# Fitting a minibinder to a bacterial peptidylprolyl isomerase

The target is a peptidylprolyl isomerase from a Gammaproteobacteria bacterium: MNQPKTIGANKVITIQYSLTNTDGVVVREASGKAVIYLHGAGVLFPKLERELESHTIGDIVTARLLPEDAFGKRDVDLLHKVPLDELPPEDTIEAGSSITGSDEDGNEITFSVTAIEDGVASLDGNHPLAGQSLIFEVEIQAIRDATAEEIREGKISNQNY

The starting binder has 82 residues: QSPIAKALRHFSSRTLERMLDALDELIEELKELVEEEDSEELREALREAEKLRALVSIALMMSAPAAYESEEREKRIPYRYR

Here is the predicted structure of the unmutated complex.
Amino acid sequence: MNQPKTIGANKVITIQYSLTNTDGVVVREASGKAVIYLHGAGVLFPKLERELESHTIGDIVTARLLPEDAFGKRDVDLLHKVPLDELPPEDTIEAGSSITGSDEDGNEITFSVTAIEDGVASLDGNHPLAGQSLIFEVEIQAIRDATAEEIREGKISNQNY
Amino acid sequence: QSPIAKALRHFSSRTLERMLDALDELIEELKELVEEEDSEELREALREAEKLRALVSIALMMSAPAAYESEEREKRIPYRYR
Repeated sequence: MNQPKTIGANKVITIQYSLTNTDGVVVREASGKAVIYLHGAGVLFPKLERELESHTIGDIVTARLLPEDAFGKRDVDLLHKVPLDELPPEDTIEAGSSITGSDEDGNEITFSVTAIEDGVASLDGNHPLAGQSLIFEVEIQAIRDATAEEIREGKISNQNY
Repeated sequence: QSPIAKALRHFSSRTLERMLDALDELIEELKELVEEEDSEELREALREAEKLRALVSIALMMSAPAAYESEEREKRIPYRYR
């Protein structure tokens, strides 16, 4: 290949990735399940897209994201303690259960039950990875030019090129 | 922000992985059908399947870890602190 393609705007990228936290705990192993995305369309974390910029097929990229670059800092306002008798009476609720709540605007929030003590449930509405710094290990498997339709729509489509 | 992309955020990593497997199989079968009988209906079905696969793969990247859950069942209870 005399002039390899590089990652940039209007390119469709195929990647494999693995994800660990900064303590070295594997969050998600490389599974062989490729991600295909249009670069510059705002699909990936912005810092991850920046770290992938200008790389070529075969490169292995390590991207380190702080919580604010990834799933956010933990929000203490999403932590609640609720008496069990105020929760849905039809469900058996225990630690590890999920409960869907709504805010005043009707937005859904999924809460994880983290503990039940003395008839009171502790609820956590944060993303499970909130507050964690993450390390993406990314392998660049393919790069192709986006079609005019893909650029116009900001989405990938079935275009073999 | 499409309704399907919004809904995918509520699915577990395990469900999303199964969806990707199924979509990969569907896409391969659609490609074969398009080669055998190239019709606009089949080409459109293939495009839609690939669009959905792209959304599901991103949703999986953004989801809580399935490997964490499947490897240690008690991680579900304490996973928010680590």

Every structure and outcome here is a computed prediction, with no binding measurements behind it.

The site centers on a hydrophobic patch formed by target residues Y17, V43, L44, F45, F71 and F136. The binder's third helix presents I58, M61 and M62 to this patch. The end of that helix and the following loop hydrogen-bond to target R28 and H127, while binder D21, on the second helix, forms a salt bridge with target K33. Each step changes the incumbent, the best design so far.

## 1. K51E and Y79I

In the K51E/Y79I variant, predicted recognition of the target is about equal to the incumbent's. Binder position 51, on the third helix, only grazes the target with either charge. Loop residue Y79 has no steady contact, whereas I79 meets target G101 and F111 and makes a backbone hydrogen bond with target S102. Binder E17 meanwhile loses target K33, so gains and losses may cancel. Neither change is kept.

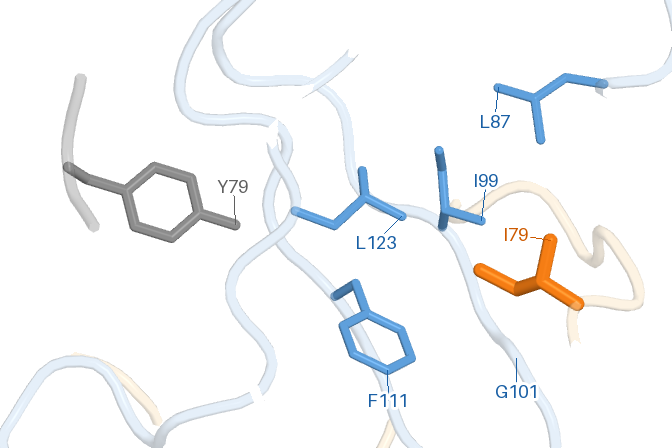
Y79I near target G101 and F111, with the old binder laid onto the new pose; the old side chain is gray, the new one orange and target residues blue. Only one of the repeated predictions is pictured each time, with dashes for its possible hydrogen bonds; a bond that most other predictions lack is treated as absent in the text.

## 2. A67Q and S70P

All told, the A67Q/S70P variant is expected to bind much as the incumbent does. Both loop positions start without steady contacts. Binder Q67 now brushes target V27 and binder P70 brushes target S98, probably too lightly to matter. The starting design stays.

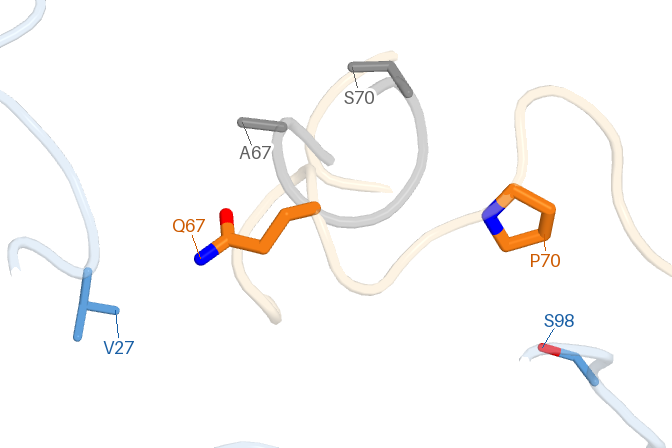
A67Q and S70P with target V27 and S98, the old binder laid onto the new pose.

## 3. M61F and I77V

The model says M61F with I77V weakens the interface. Binder F61 keeps methionine's contacts with target Y17, L44 and F136 and adds V35, F45 and L48, but the pose shifts. Strand position 77 has no steady contact before or after. The richer packing does not explain the loss, and both changes are dropped.

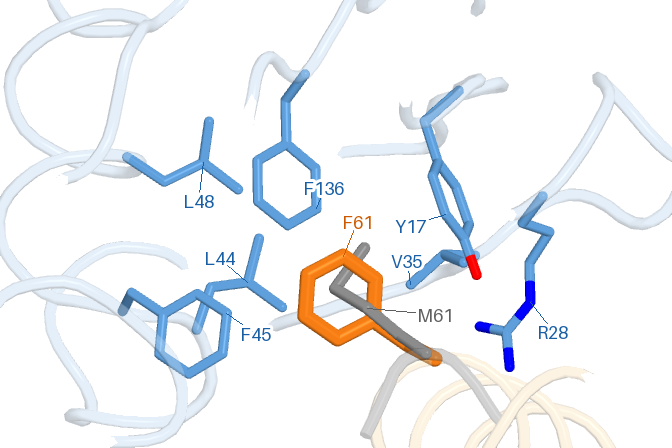
M61F among target Y17, V35, L44, F45, L48 and F136.

## 4. D21E and A54Y

With D21E and A54Y, predicted recognition is far poorer than the incumbent's, and no reliable pose emerges. Binder D21 supplied the salt bridge to target K33, and binder A54 lay against target I156. Tyrosine may be too bulky for that face of the third helix, though the longer acid could also contribute. The incumbent stands.

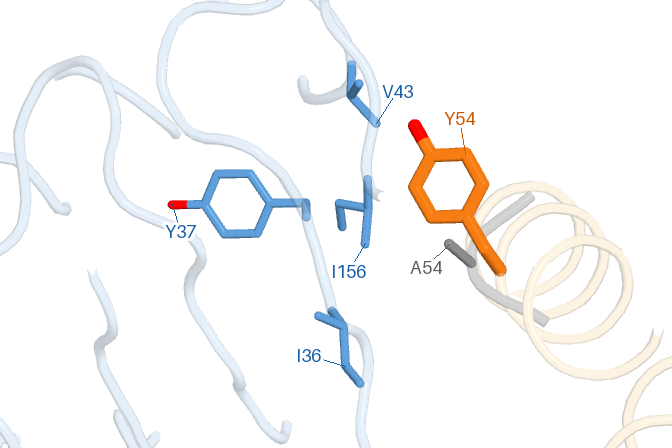
A54Y with target I36, Y37, V43 and I156.

## 5. M61F and S63D

Overall, the M61F/S63D variant is predicted to bind far more weakly, with no convincing placement on the target. Binder S63, just past the third helix, hydrogen-bonded to target R28 through both backbone and side chain. Aspartate looks like a natural partner for arginine, but may not fit this geometry. F61 still allowed a pose in step 3, which casts suspicion on D63. The pair is discarded.

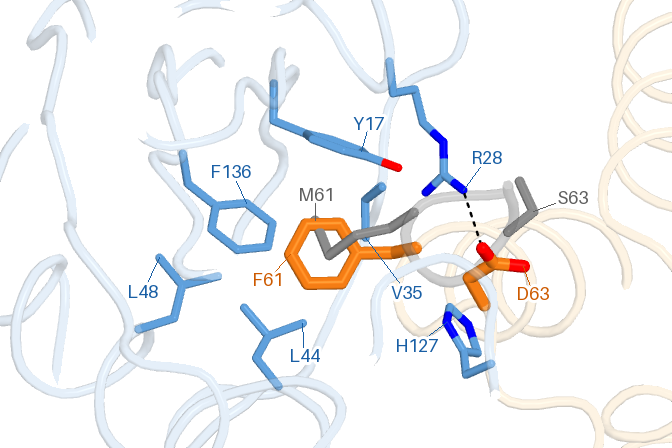
M61F and S63D with target Y17, R28, L44, H127 and F136.

## 6. M61F and M62F

According to the model, M61F with M62F strengthens the interface. Binder F61 again reaches target V35, F45 and L48 on top of methionine's contacts. Binder F62 retains target F45 and F71, adds V43 and L44, and preserves the backbone hydrogen bond to target H127. Binder S57 also gains a hydrogen bond to the backbone of target I36.

Two rigid rings plausibly fill this greasy patch better than two flexible methionines, though neither can take sole credit. This variant becomes the incumbent.

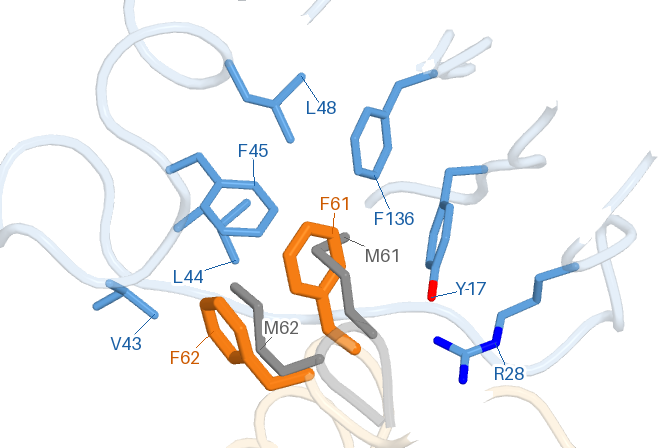
M61F and M62F with target Y17, V43, L44, F45, L48 and F136.

## 7. I58V and E74L

In the I58V/E74L variant, predicted recognition improves over the incumbent. On the third helix, binder I58 touched target Y37 and V43, while the smaller valine touches only V43. Loop position 74 skims target S98 as either residue. Trimming may ease the fit beside the new rings, but the contacts offer no clear explanation. Both changes are carried forward.

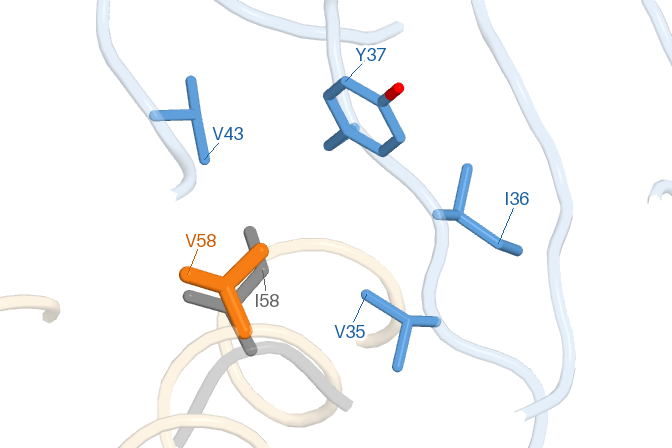
I58V with target V35, I36, Y37 and V43.

## 8. F62M and S63Y

Taken together, F62M and S63Y are expected to weaken binding greatly, and the model finds no dependable pose. The changes remove the binder's ring from target V43, L44 and F45 and replace the serine bonded to target R28. The starting design accommodated M62, so crowding by Y63 is the likelier cause. Neither is adopted.

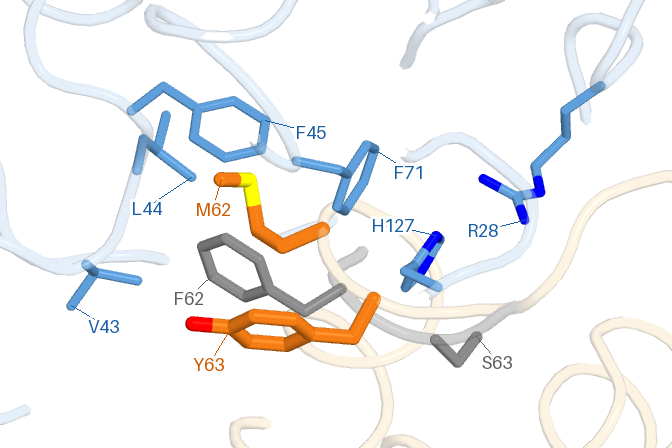
F62M and S63Y with target R28, V43, L44, F45 and H127.

## 9. S57D and R76M

The model says S57D with R76M severely weakens the interface, leaving no trustworthy pose. Binder S57 sat against target V35 and hydrogen-bonded to the backbone of target I36, a snug place to put a charge. Methionine at strand position 76 cannot reproduce arginine's salt bridge to target E108. Either change could be responsible, and the incumbent holds.

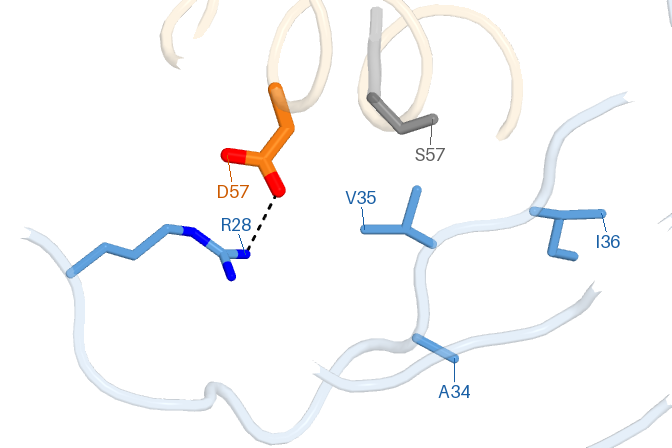
S57D with target R28, A34, V35 and I36.

## 10. K31V and A54Y

For K31V with A54Y, computed recognition is far poorer than the incumbent's. Binder position 31, on the second helix, has no steady contact either way. Binder A54 nestled against target I36, whereas Y54 only skims target I36, Y37 and V43. The binder's S57 loses its hydrogen bond and its F61 loses target V35, despite new salt bridges elsewhere. Together with step 4, this suggests tyrosine props the helix away. The variant is dropped.

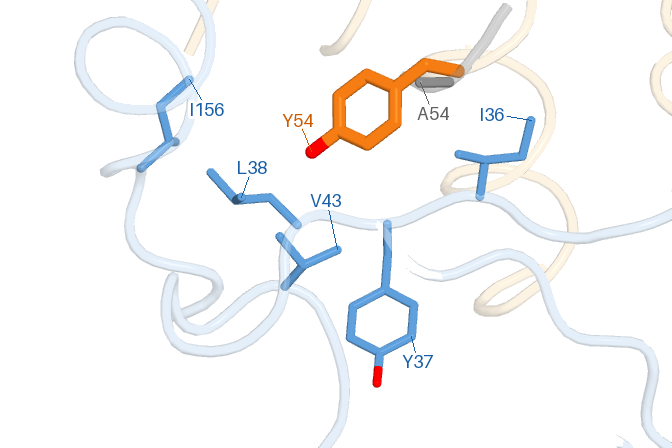
A54Y with target I36, Y37, L38 and V43.

## 11. D21E and L60A

All told, the D21E/L60A variant is predicted to bind far more weakly. Binder E21 maintains the salt bridge with target K33, and binder A60 keeps the backbone hydrogen bond to target R28. Binder A64, however, loses its own bond to R28. Leucine may help shape the helix end, but these contacts only partly account for so large a drop. Neither change stays.

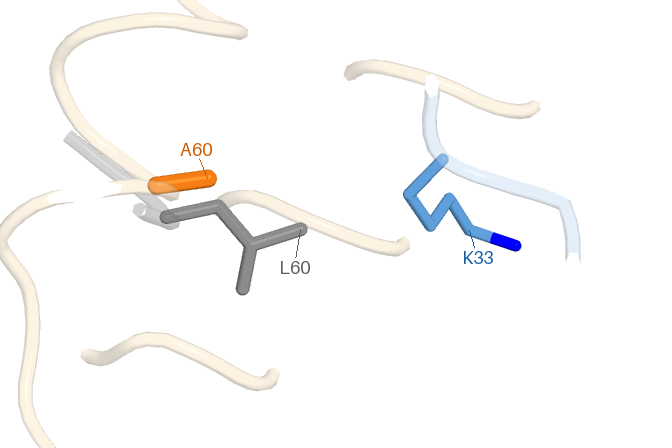
L60A with target K33.

## 12. F62W and R73L

In the model, F62W with R73L weakens the interface sharply. Binder W62 hydrogen-bonds to the backbone of target V43 and touches target L44, F45 and F71, while loop position 73 gives up a faint contact with target S98. The pose shifts, separating binder A64, R76 and I77 from target R28, E108 and P88, respectively. The larger ring may fit only by displacing the binder. The incumbent remains.

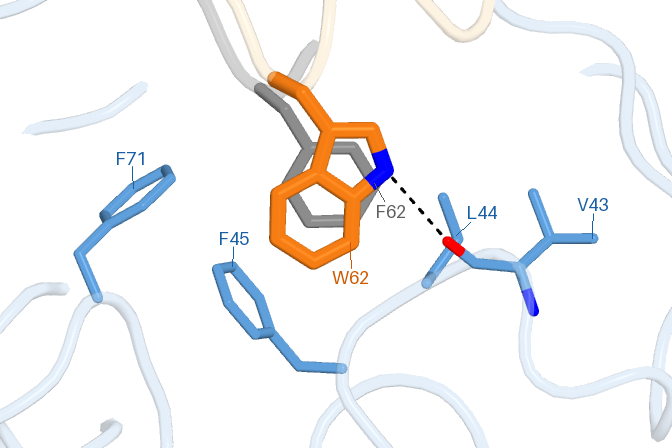
F62W with target V43, L44, F45 and F71.

## 13. L46E and S70K

With L46E and S70K, predicted recognition roughly matches the incumbent's. Binder position 46, on the third helix, has no steady contact as either residue. In the loop, binder K70 rests against target G96, which serine only grazed. These peripheral spots seem to tolerate charge without rewarding it, and the changes are not kept.

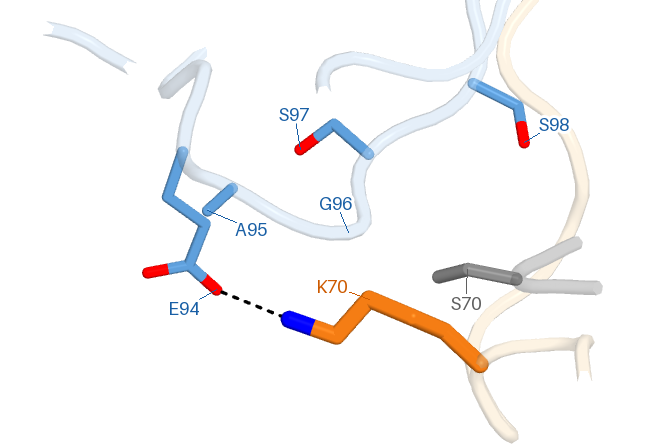
S70K with target E94, A95, G96, S97 and S98.

## 14. R76K and R80K

On balance, the R76K/R80K variant is expected to bind about as well as the incumbent. Binder K76 reproduces arginine's contact with target T100 and its salt bridge to target E108, while loop position 80 stays marginal near target S102. Either positive side chain appears to serve. The incumbent is unchanged.

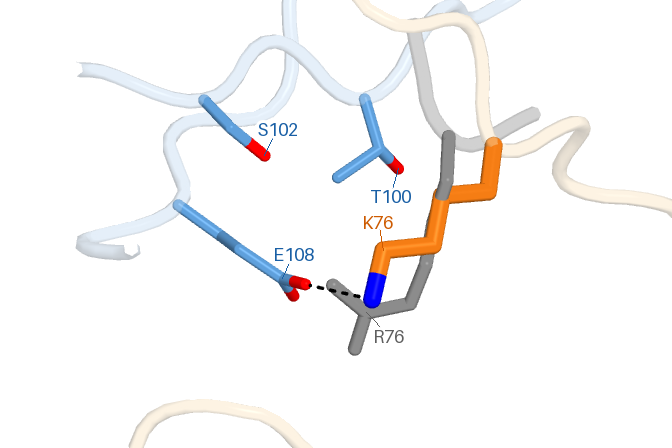
R76K with target T100, S102 and E108.

## 15. R43K and F62Y

The model says R43K with F62Y leaves the interface about as strong as before. Binder position 43, on the third helix, makes no steady contact. Binder Y62 still lies against target F45, but trades packing with target V43 and L44 for hydrogen bonds to the backbone of target V43 and F45. The exchange looks roughly even, and F62 stays with the incumbent.

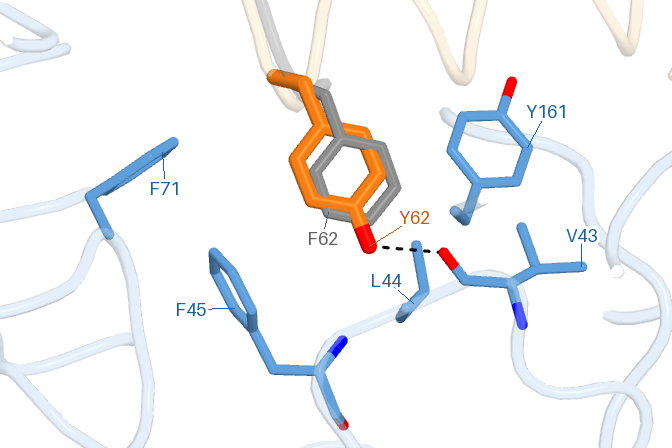
F62Y with target V43, L44, F45 and F71.

## 16. L20Y and P65V

In the L20Y/P65V variant, predicted recognition is poorer than the incumbent's. Binder Y20, on the second helix, stays against target K33 and adds a hydrogen bond to the backbone of target A34. Binder P65 touched target V27, R28 and L129, but valine holds none of them. The pose shifts and binder F62 loses its bond to target H127. Proline's rigidity may help organize this loop. Both changes are set aside.

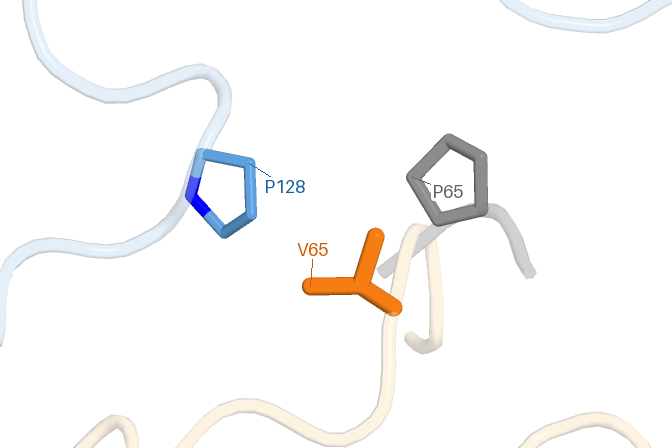
P65V near target P128, the old binder laid onto the new pose.

## 17. F62Q and R80L

Altogether, the F62Q/R80L variant is predicted to bind far more weakly, and it has no credible pose. Binder R80 scarcely reached target S102, whereas binder F62 covered target V43, L44 and F45. A flexible, polar amide in place of that ring is the more plausible cause. The incumbent stands.

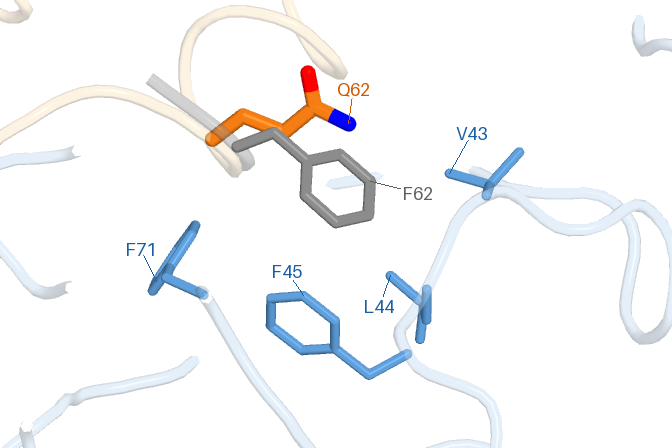
F62Q with target V43, L44, F45 and F71.

## 18. D21N and R73Y

By the model's account, D21N with R73Y weakens the interface. Neutral binder N21 loses the salt bridge to target K33, and binder position 73 swaps a glancing contact with target S98 for one with S112. The pose shifts, and binder Y81 leaves target H80, S102 and F111. The lost charge may loosen the arrangement, though Y73 could share the blame. Neither is kept.

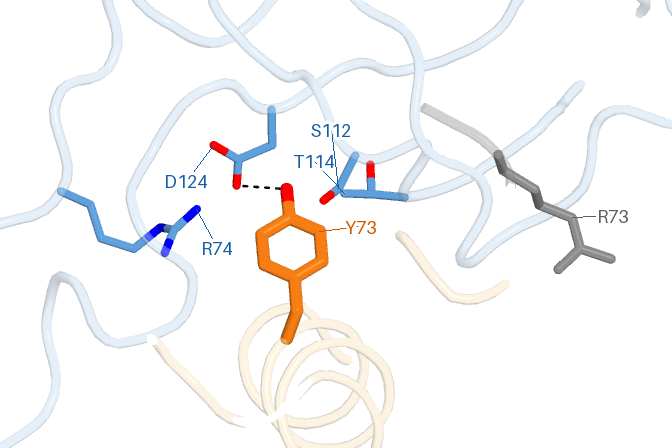
R73Y with target R74, S112, T114 and D124, the old binder laid onto the new pose.

## What this target wants

The best design comes from step 7 and carries I58V, M61F, M62F and E74L: QSPIAKALRHFSSRTLERMLDALDELIEELKELVEEEDSEELREALREAEKLRALVSVALFFSAPAAYESEERLKRIPYRYR

It is predicted to bind far better than the start, with a confidently modelled interface.

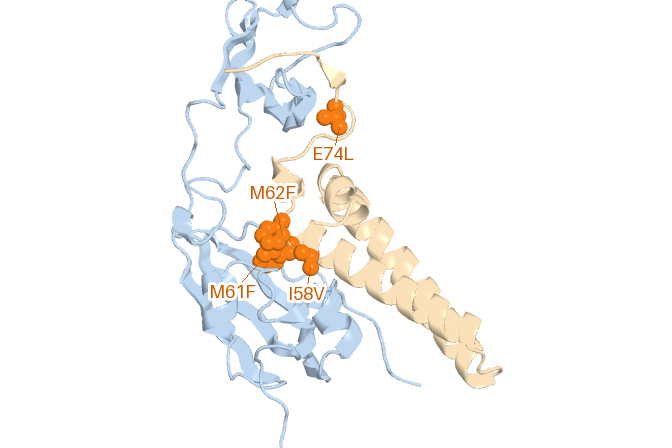
The final complex, with the target pale blue, the binder pale orange and side chains that differ from the start as orange spheres.

The predictions favor paired aromatic rings on the target's hydrophobic patch: phenylalanine at binder position 61, and phenylalanine or tyrosine at 62. Around them, they favor small side chains at binder positions 54, 57 and 58, with leucine retained at 60. Binder S63 and P65 suit the loop that meets target R28.

At the edges, the modelled interface pairs binder D21 with target K33, and arginine or lysine at binder position 76 with target E108. Binder I77 and Y79 add backbone hydrogen bonds to target T100 and S102, and binder Y81 rests against target H80 and F111.

Although every change was tested with a partner, the predictions argue against tyrosine at binder position 54, aspartate at 57, tryptophan or glutamine at 62, and bulk or negative charge at 63. New local contacts are a poor bargain when they come with a shifted pose and broken bonds elsewhere.